Client: The target is an Ig-like domain-containing protein from Haplochromini: FLSSLFYLSVFFCSLSVPPPQVVNVTDADESVLLPFKTTAVLPQHVTVEWTLTEPTERMVHVYESGNNQPDNQDQDYKDRTEMKEDPLRTGDLSLTLKKPRLTDSGIYTCTVCNKDGHMLLQRVVTLRWKQSAS

The starting binder is this nanobody: QVQLQESGGGLVQAGGSLRLSCAASGITISGKILAWYRQTPGKQRERIAIISSDNRTEYVDSVKGRFTISRDDAKNTMYLQMNSLIPEDTAVYYCNLYSLEYGFTIMFWGRGTQVTVSS

Structure prediction before any mutation:
Amino acid sequence: FLSSLFYLSVFFCSLSVPPPQVVNVTDADESVLLPFKTTAVLPQHVTVEWTLTEPTERMVHVYESGNNQPDNQDQDYKDRTEMKEDPLRTGDLSLTLKKPRLTDSGIYTCTVCNKDGHMLLQRVVTLRWKQSAS
Amino acid sequence: QVQLQESGGGLVQAGGSLRLSCAASGITISGKILAWYRQTPGKQRERIAIISSDNRTEYVDSVKGRFTISRDDAKNTMYLQMNSLIPEDTAVYYCNLYSLEYGFTIMFWGRGTQVTVSS
């Protein structure tokens, strides 16, 4: 089990693939932005899901065709997440995470799926908690 | 709209060959990193081959020597030549493109094409 993760890590180092973007946050920040902006034209009927994928899988925010759907949201994120208005028209799928906590640290993945569940585009962002400078 | 459209999948006997194509529209593949993934039911998608903008390639061990990824930037198309196919290669094959937008890497996905290798 752990051996397979180790092998994947070694193989991944050989090509020049841009590393996932890192967003740093401290206890001085009232909120943090997980950026996702695209010029791609999005279909009208998509689901946009922000998920914490590491260290544990958590549903962070779900947007479906004009509606935020908090019932699918992990309780730890309730009332702390916001997307911009009209994200499908503007192409700005960024997520604002309010009142960030150390336990929010990890790898976030945003996935855009069509109504058939087919994955169209995807963005990976690492949120890193840093000790406050001075 | 950005679309990645795979073709060339189908049913083939073990030991046979297939050539998959991925045609991109609404986005130019030149300067971008491209990959083939595959997925069997109940498992996560696995990246099996990747090609850089300057034609450097890497493969997972299970396909190395049998599969060849290539690109034709003038035709805006990527390919996967699959030789010496075995039943374990049965999967849905997905085209994947890494694009840099506003300083951020975004992955675009194709709809997938089924490859079935019969014994």

Where do they meet?

Consultant: The binder's CDR3 lies against the target's P35–A40 loop and L120–R123 strand, while CDR2 reaches target S14 and L15. Numbering is sequential along each chain, with no antibody scheme. Every structure and binding effect here is inferred by computation, not observed.

Client: What happens with E58F/Y98S/E101S, in CDR2 and CDR3?

Consultant: It is a far poorer predicted binder. In the parent sequence, meaning the best design so far, E58 hydrogen-bonds to target S14 and the L15 backbone, Y98 rests on target V17, and E101 hydrogen-bonds to target T38 and the T39 backbone. The variant cannot be placed reliably, so its contacts are unknown, and no single mutation can be blamed.

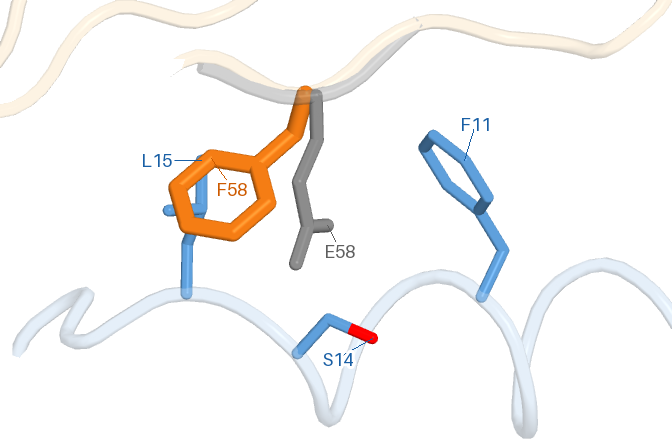
E58F overlaid on the parent pose near target F11, S14 and L15, with the old side chain gray, the new one orange and target residues blue. Throughout, dashed lines are the polar contacts of just the one model drawn; the description keeps to bonds found in a majority of the models.

Client: And Y98N alone, in CDR3?

Consultant: That is predicted to be very harmful. A short amide replaces the ring lying against target V17, and no dependable binding arrangement emerges. Lost packing might contribute in this setting, but the contacts don't establish the cause.

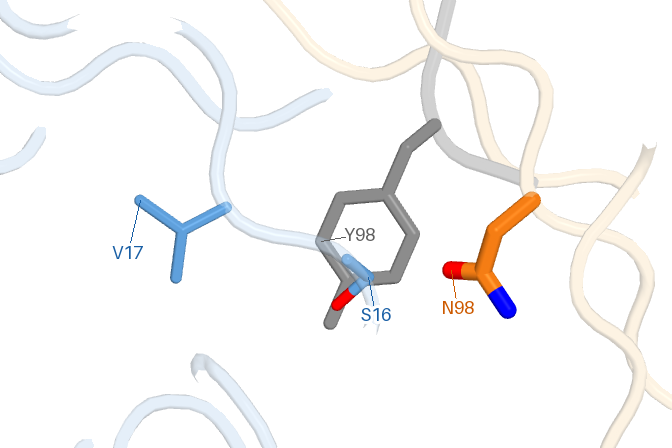
Y98N beside target S16 and V17.

Client: How does E58G/Y102D/I106L fare?

Consultant: It is a poorer predicted binder, with uncertain placement. Glycine removes the hydrogen-bonding side chain at binder position 58. In CDR3, aspartate puts a charge where Y102 lies along target K37, T38 and T39, and leucine reshapes the side chain nestled against target F36, T38 and L121. Their effects cannot be separated here.

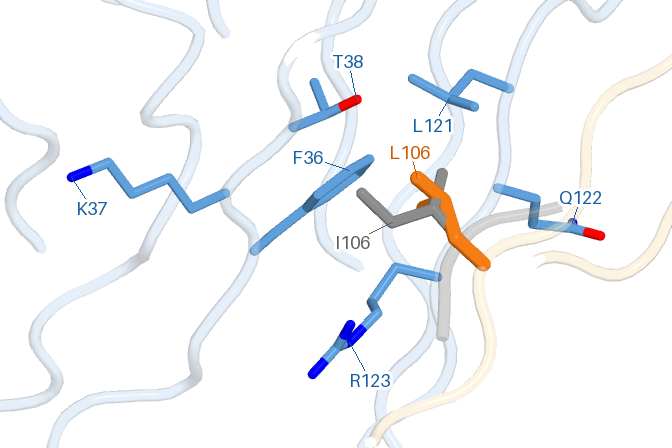
I106L among target F36, T38, L121 and R123.

Client: What about E58R, in CDR2?

Consultant: The result is a much poorer predicted binder, with no trustworthy pose. Glutamate can accept hydrogen bonds from target S14 and the L15 backbone, whereas arginine is longer, positive and mainly a donor. It probably cannot take over that role.

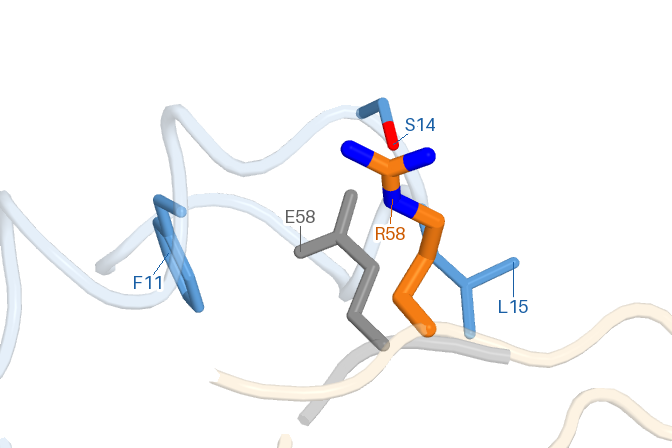
E58R near target F11, S14 and L15.

Client: What does Y102F do in CDR3?

Consultant: It is predicted to be harmless but brings no gain, so the parent sequence stays. Phenylalanine covers target K37, T38 and T39 just as tyrosine does, suggesting that the hydroxyl is dispensable. Elsewhere, binder W109 loses its packing against target L120.

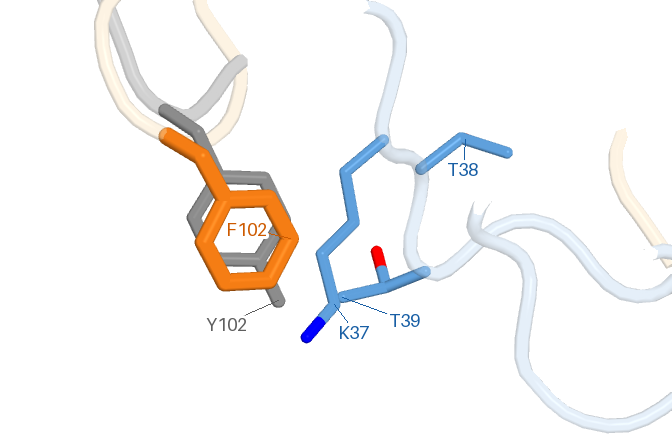
Y102F alongside target K37, T38 and T39.

Client: And I33N/I50V/E58F, across CDR1 and CDR2?

Consultant: Together they are predicted to be very harmful. Binder I33 only grazes target S16, V17 and P18, while I50 leans on target L15. Valine shortens that side chain, and phenylalanine cannot supply the hydrogen bonds of binder E58. Either could matter, but the modelled complex is too uncertain to tell.

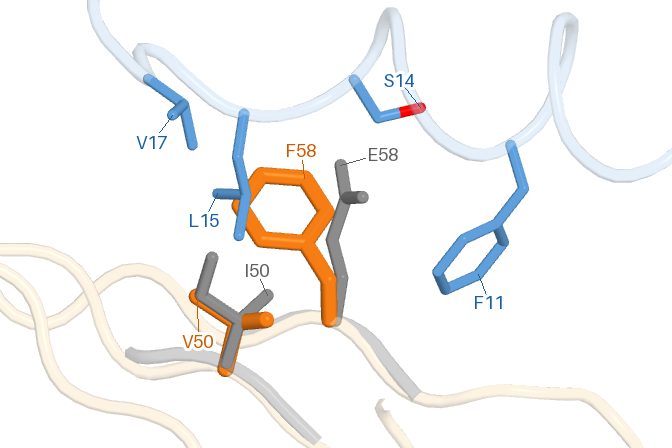
E58F and I50V overlaid on the parent pose near target F11, S14, L15 and V17.

Client: How does E101L/I106L/F108S, all in CDR3, compare?

Consultant: This variant is a far poorer predicted binder, and its position is unresolved. Leucine cannot reproduce the hydrogen bonds from binder E101 to target T38 and T39, and serine removes the ring that F108 sets against target A40 and L121. Losing polar and hydrophobic contacts together is a plausible cause.

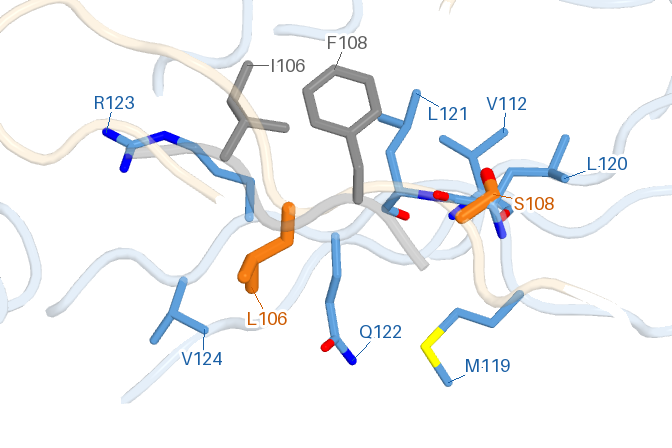
I106L and F108S overlaid on the parent pose near target V112 and M119–V124.

Client: What comes of I50W/E101I/M107G?

Consultant: It is predicted to be strongly harmful. Tryptophan adds bulk where binder I50 meets target L15, and isoleucine removes the carboxylate that bonds to target T38. Binder M107, in CDR3, both touches target Q122 and pairs with its backbone, a pairing that flexible glycine might loosen. Without a reliable structure, these remain possibilities.

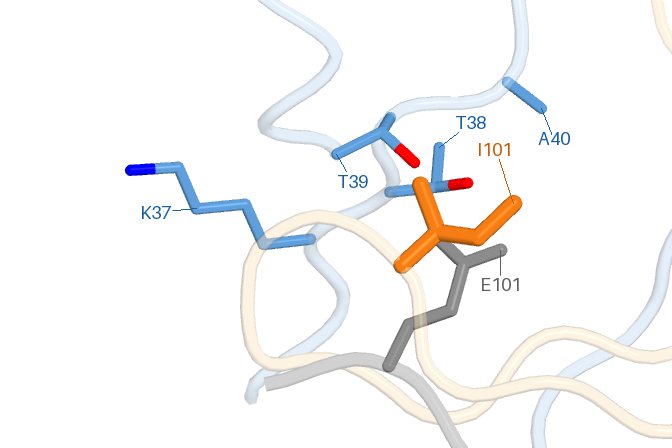
E101I overlaid on the parent pose beside target K37, T38, T39 and A40.

Client: And I106M by itself?

Consultant: That gives a far poorer predicted binder, with no settled pose. Isoleucine fits a compact, branched side chain against target F36, T38 and L121. Methionine is also hydrophobic, but unbranched and more flexible, so shape seems to count here.

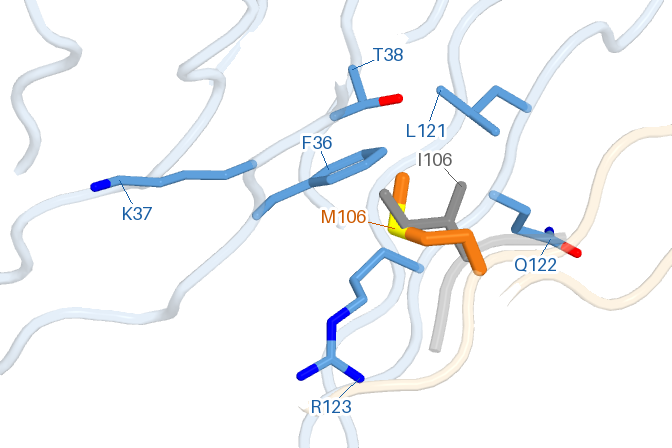
I106M among target F36, T38, L121 and R123.

Client: What about E58H/E101Y/Y102E?

Consultant: The combination is predicted to be very harmful. Rings replace the glutamates that bond to target S14 and T38, while a carboxylate replaces the ring along target K37–T39. An acid near a lysine may look attractive, but there is no credible pose to support a salt bridge.

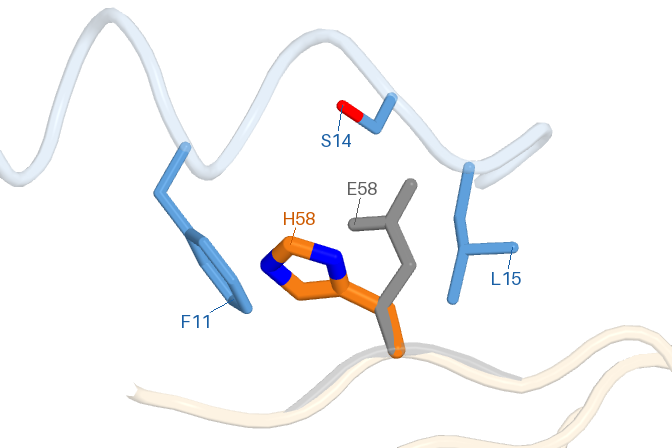
E58H overlaid on the parent pose near target F11, S14 and L15.

Client: How does S30R/D54G/M107Q do, with one mutation in each CDR?

Consultant: It is a much poorer predicted binder and cannot be positioned with confidence. Binder S30 and D54 have no consistent contact with the target, and glutamine could in principle keep M107's backbone bond to target Q122. The contacts leave this loss unexplained.

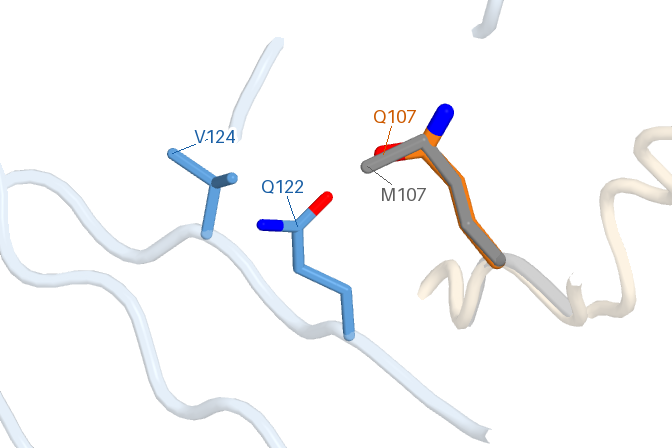
M107Q beside target Q122 and V124.

Client: And I50K, in CDR2?

Consultant: It is predicted to be highly harmful. Isoleucine makes a hydrophobic contact with target L15, and burying lysine's charge there would probably be costly. The variant's own contacts are too uncertain to read.

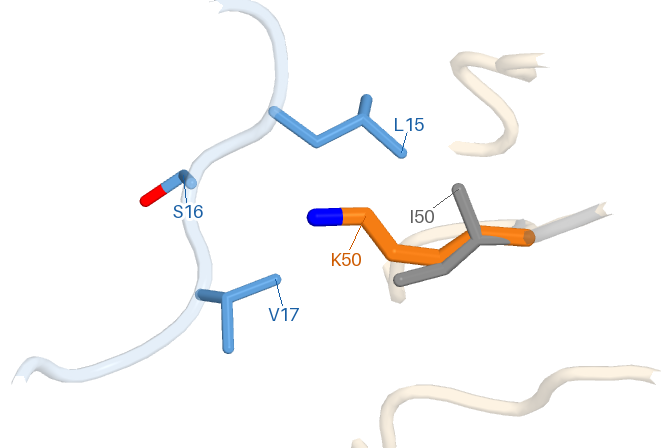
I50K overlaid on the parent pose near target L15, S16 and V17.

Client: What happens with I33Y/Y102F/I106L?

Consultant: It is about as good a predicted binder as the parent sequence, which is retained. In CDR1, Y33 turns a glancing contact into packing against target L15, S16 and V17. Binder F102 keeps its loop contacts, and L106 keeps target F36, T38 and L121 while adding R123. Binder R45 and R56 also gain contacts with target M119 and L15, respectively. A more extensive interface need not improve the prediction.

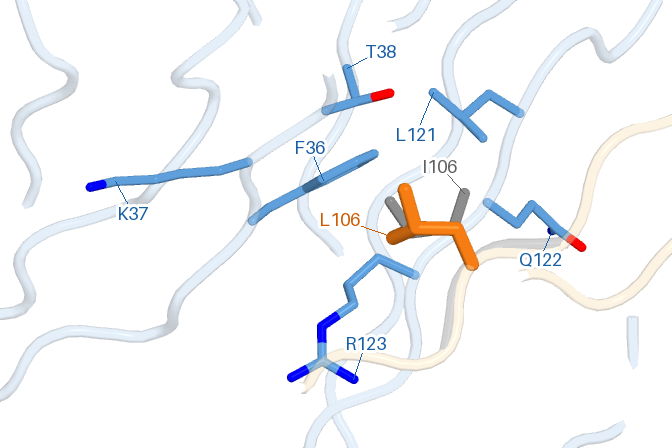
I106L with target F36, T38, L121 and R123 around it.

Client: What about F104Q, in CDR3?

Consultant: This is a better predicted binder and becomes the parent sequence. Phenylalanine sits against target Q21, P35 and R123. Glutamine keeps the latter two, adds target F36 and K37, and hydrogen-bonds to the K37 backbone. That bond, which a phenyl ring cannot make, may explain the gain, even though binder G110 loses its backbone bond to target H118.

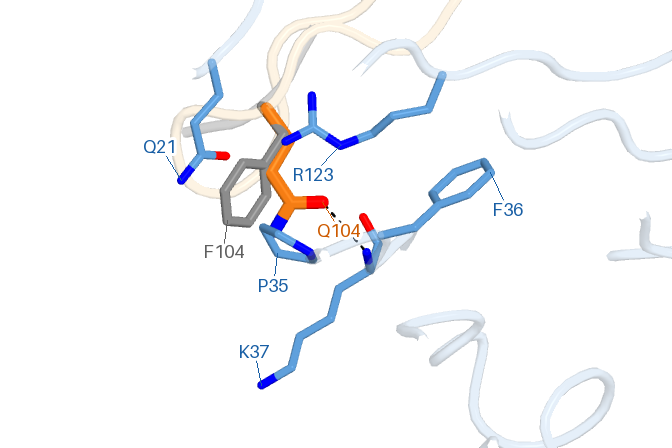
F104Q among target Q21, P35, F36, K37 and R123.

Client: And R56I/Y98E/L100I, in CDR2 and CDR3?

Consultant: The set is predicted to be helpful, and all three join F104Q in the parent sequence. Binder R56 touches target L15, whereas I56 has no stable partner. Y98's packing on target V17 gives way to E98 just brushing target P18, and binder position 100 has no lasting contact either way. The nanobody also shifts on the target. These local contacts don't explain the gain or single out a mutation, but a ring at position 98 is evidently dispensable in this combination.

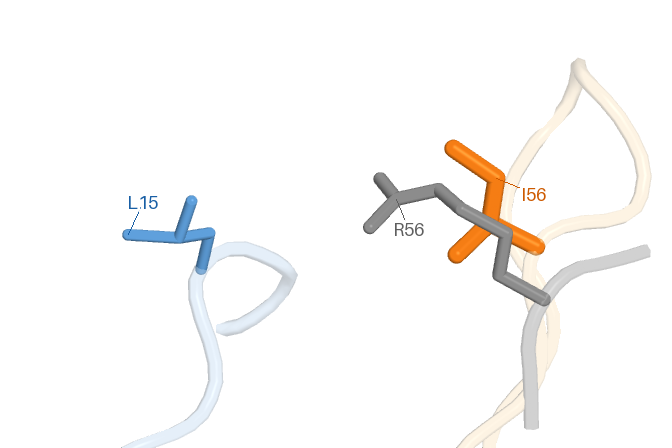
R56I near target L15.

Client: What does M107Q do alone?

Consultant: It makes a poorer predicted binder, so methionine stays. The backbone pairing with target Q122 survives, the pose moves, and binder T105 gains a hydrogen bond to target Q21. Nothing in those contacts accounts for the decline.

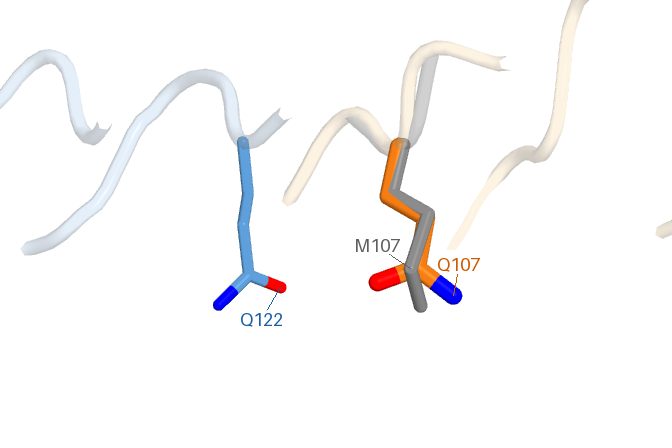
M107Q beside target Q122, with the parent binder overlaid on the new pose.

Client: And Q104W?

Consultant: That is predicted to be very harmful. Tryptophan contacts target Q21, P35 and R123, as phenylalanine does, but gives up target F36 and the K37 backbone bond. The binder shifts, and its R111 gains a backbone bond to target H118. Both aromatics fall behind glutamine, suggesting that this spot suits a slimmer side chain able to bond to the loop backbone.

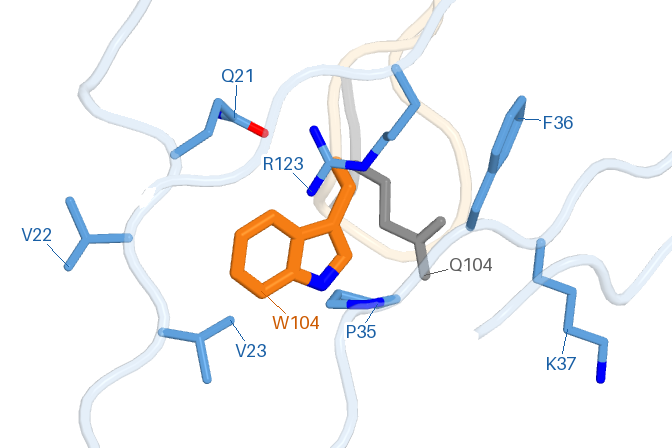
Q104W among target Q21, P35, F36, K37 and R123.

Client: Which design comes out best overall?

Consultant: The one carrying R56I/Y98E/L100I/F104Q, a far better predicted binder than the start, with a confidently modelled interface: QVQLQESGGGLVQAGGSLRLSCAASGITISGKILAWYRQTPGKQRERIAIISSDNITEYVDSVKGRFTISRDDAKNTMYLQMNSLIPEDTAVYYCNLESIEYGQTIMFWGRGTQVTVSS

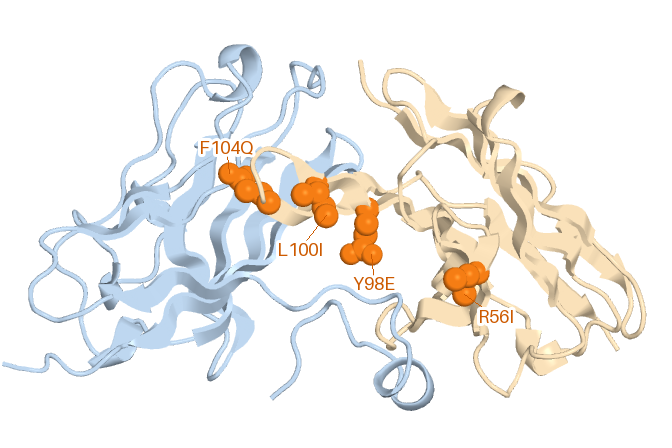
The whole final complex, with the target pale blue, the binder pale orange and the R56I/Y98E/L100I/F104Q side chains as orange spheres.

Client: So what does this target want from a binder?

Consultant: The predictions favor a CDR3 that bridges the target's P35–A40 loop and L120–R123 strand. On the loop side, they favor glutamine at binder position 104 for the target K37 backbone, and accept either tyrosine or phenylalanine at binder position 102. Binder E101 supplies hydrogen bonds to target T38 and T39, and F108 a ring against target A40 and L121, though neither is mutated alone. Binder position 106 suits a branched hydrophobic residue: isoleucine, or leucine in at least one combination. Binder M107 and framework W109 pair with the backbone of target Q122 and L120.

The predictions disfavor aromatics at binder position 104, methionine at 106 and glutamine at 107. In the starting design they also strongly disfavor I50K, E58R and Y98N, so those positions deserve caution even though they make no firm contact in the final interface.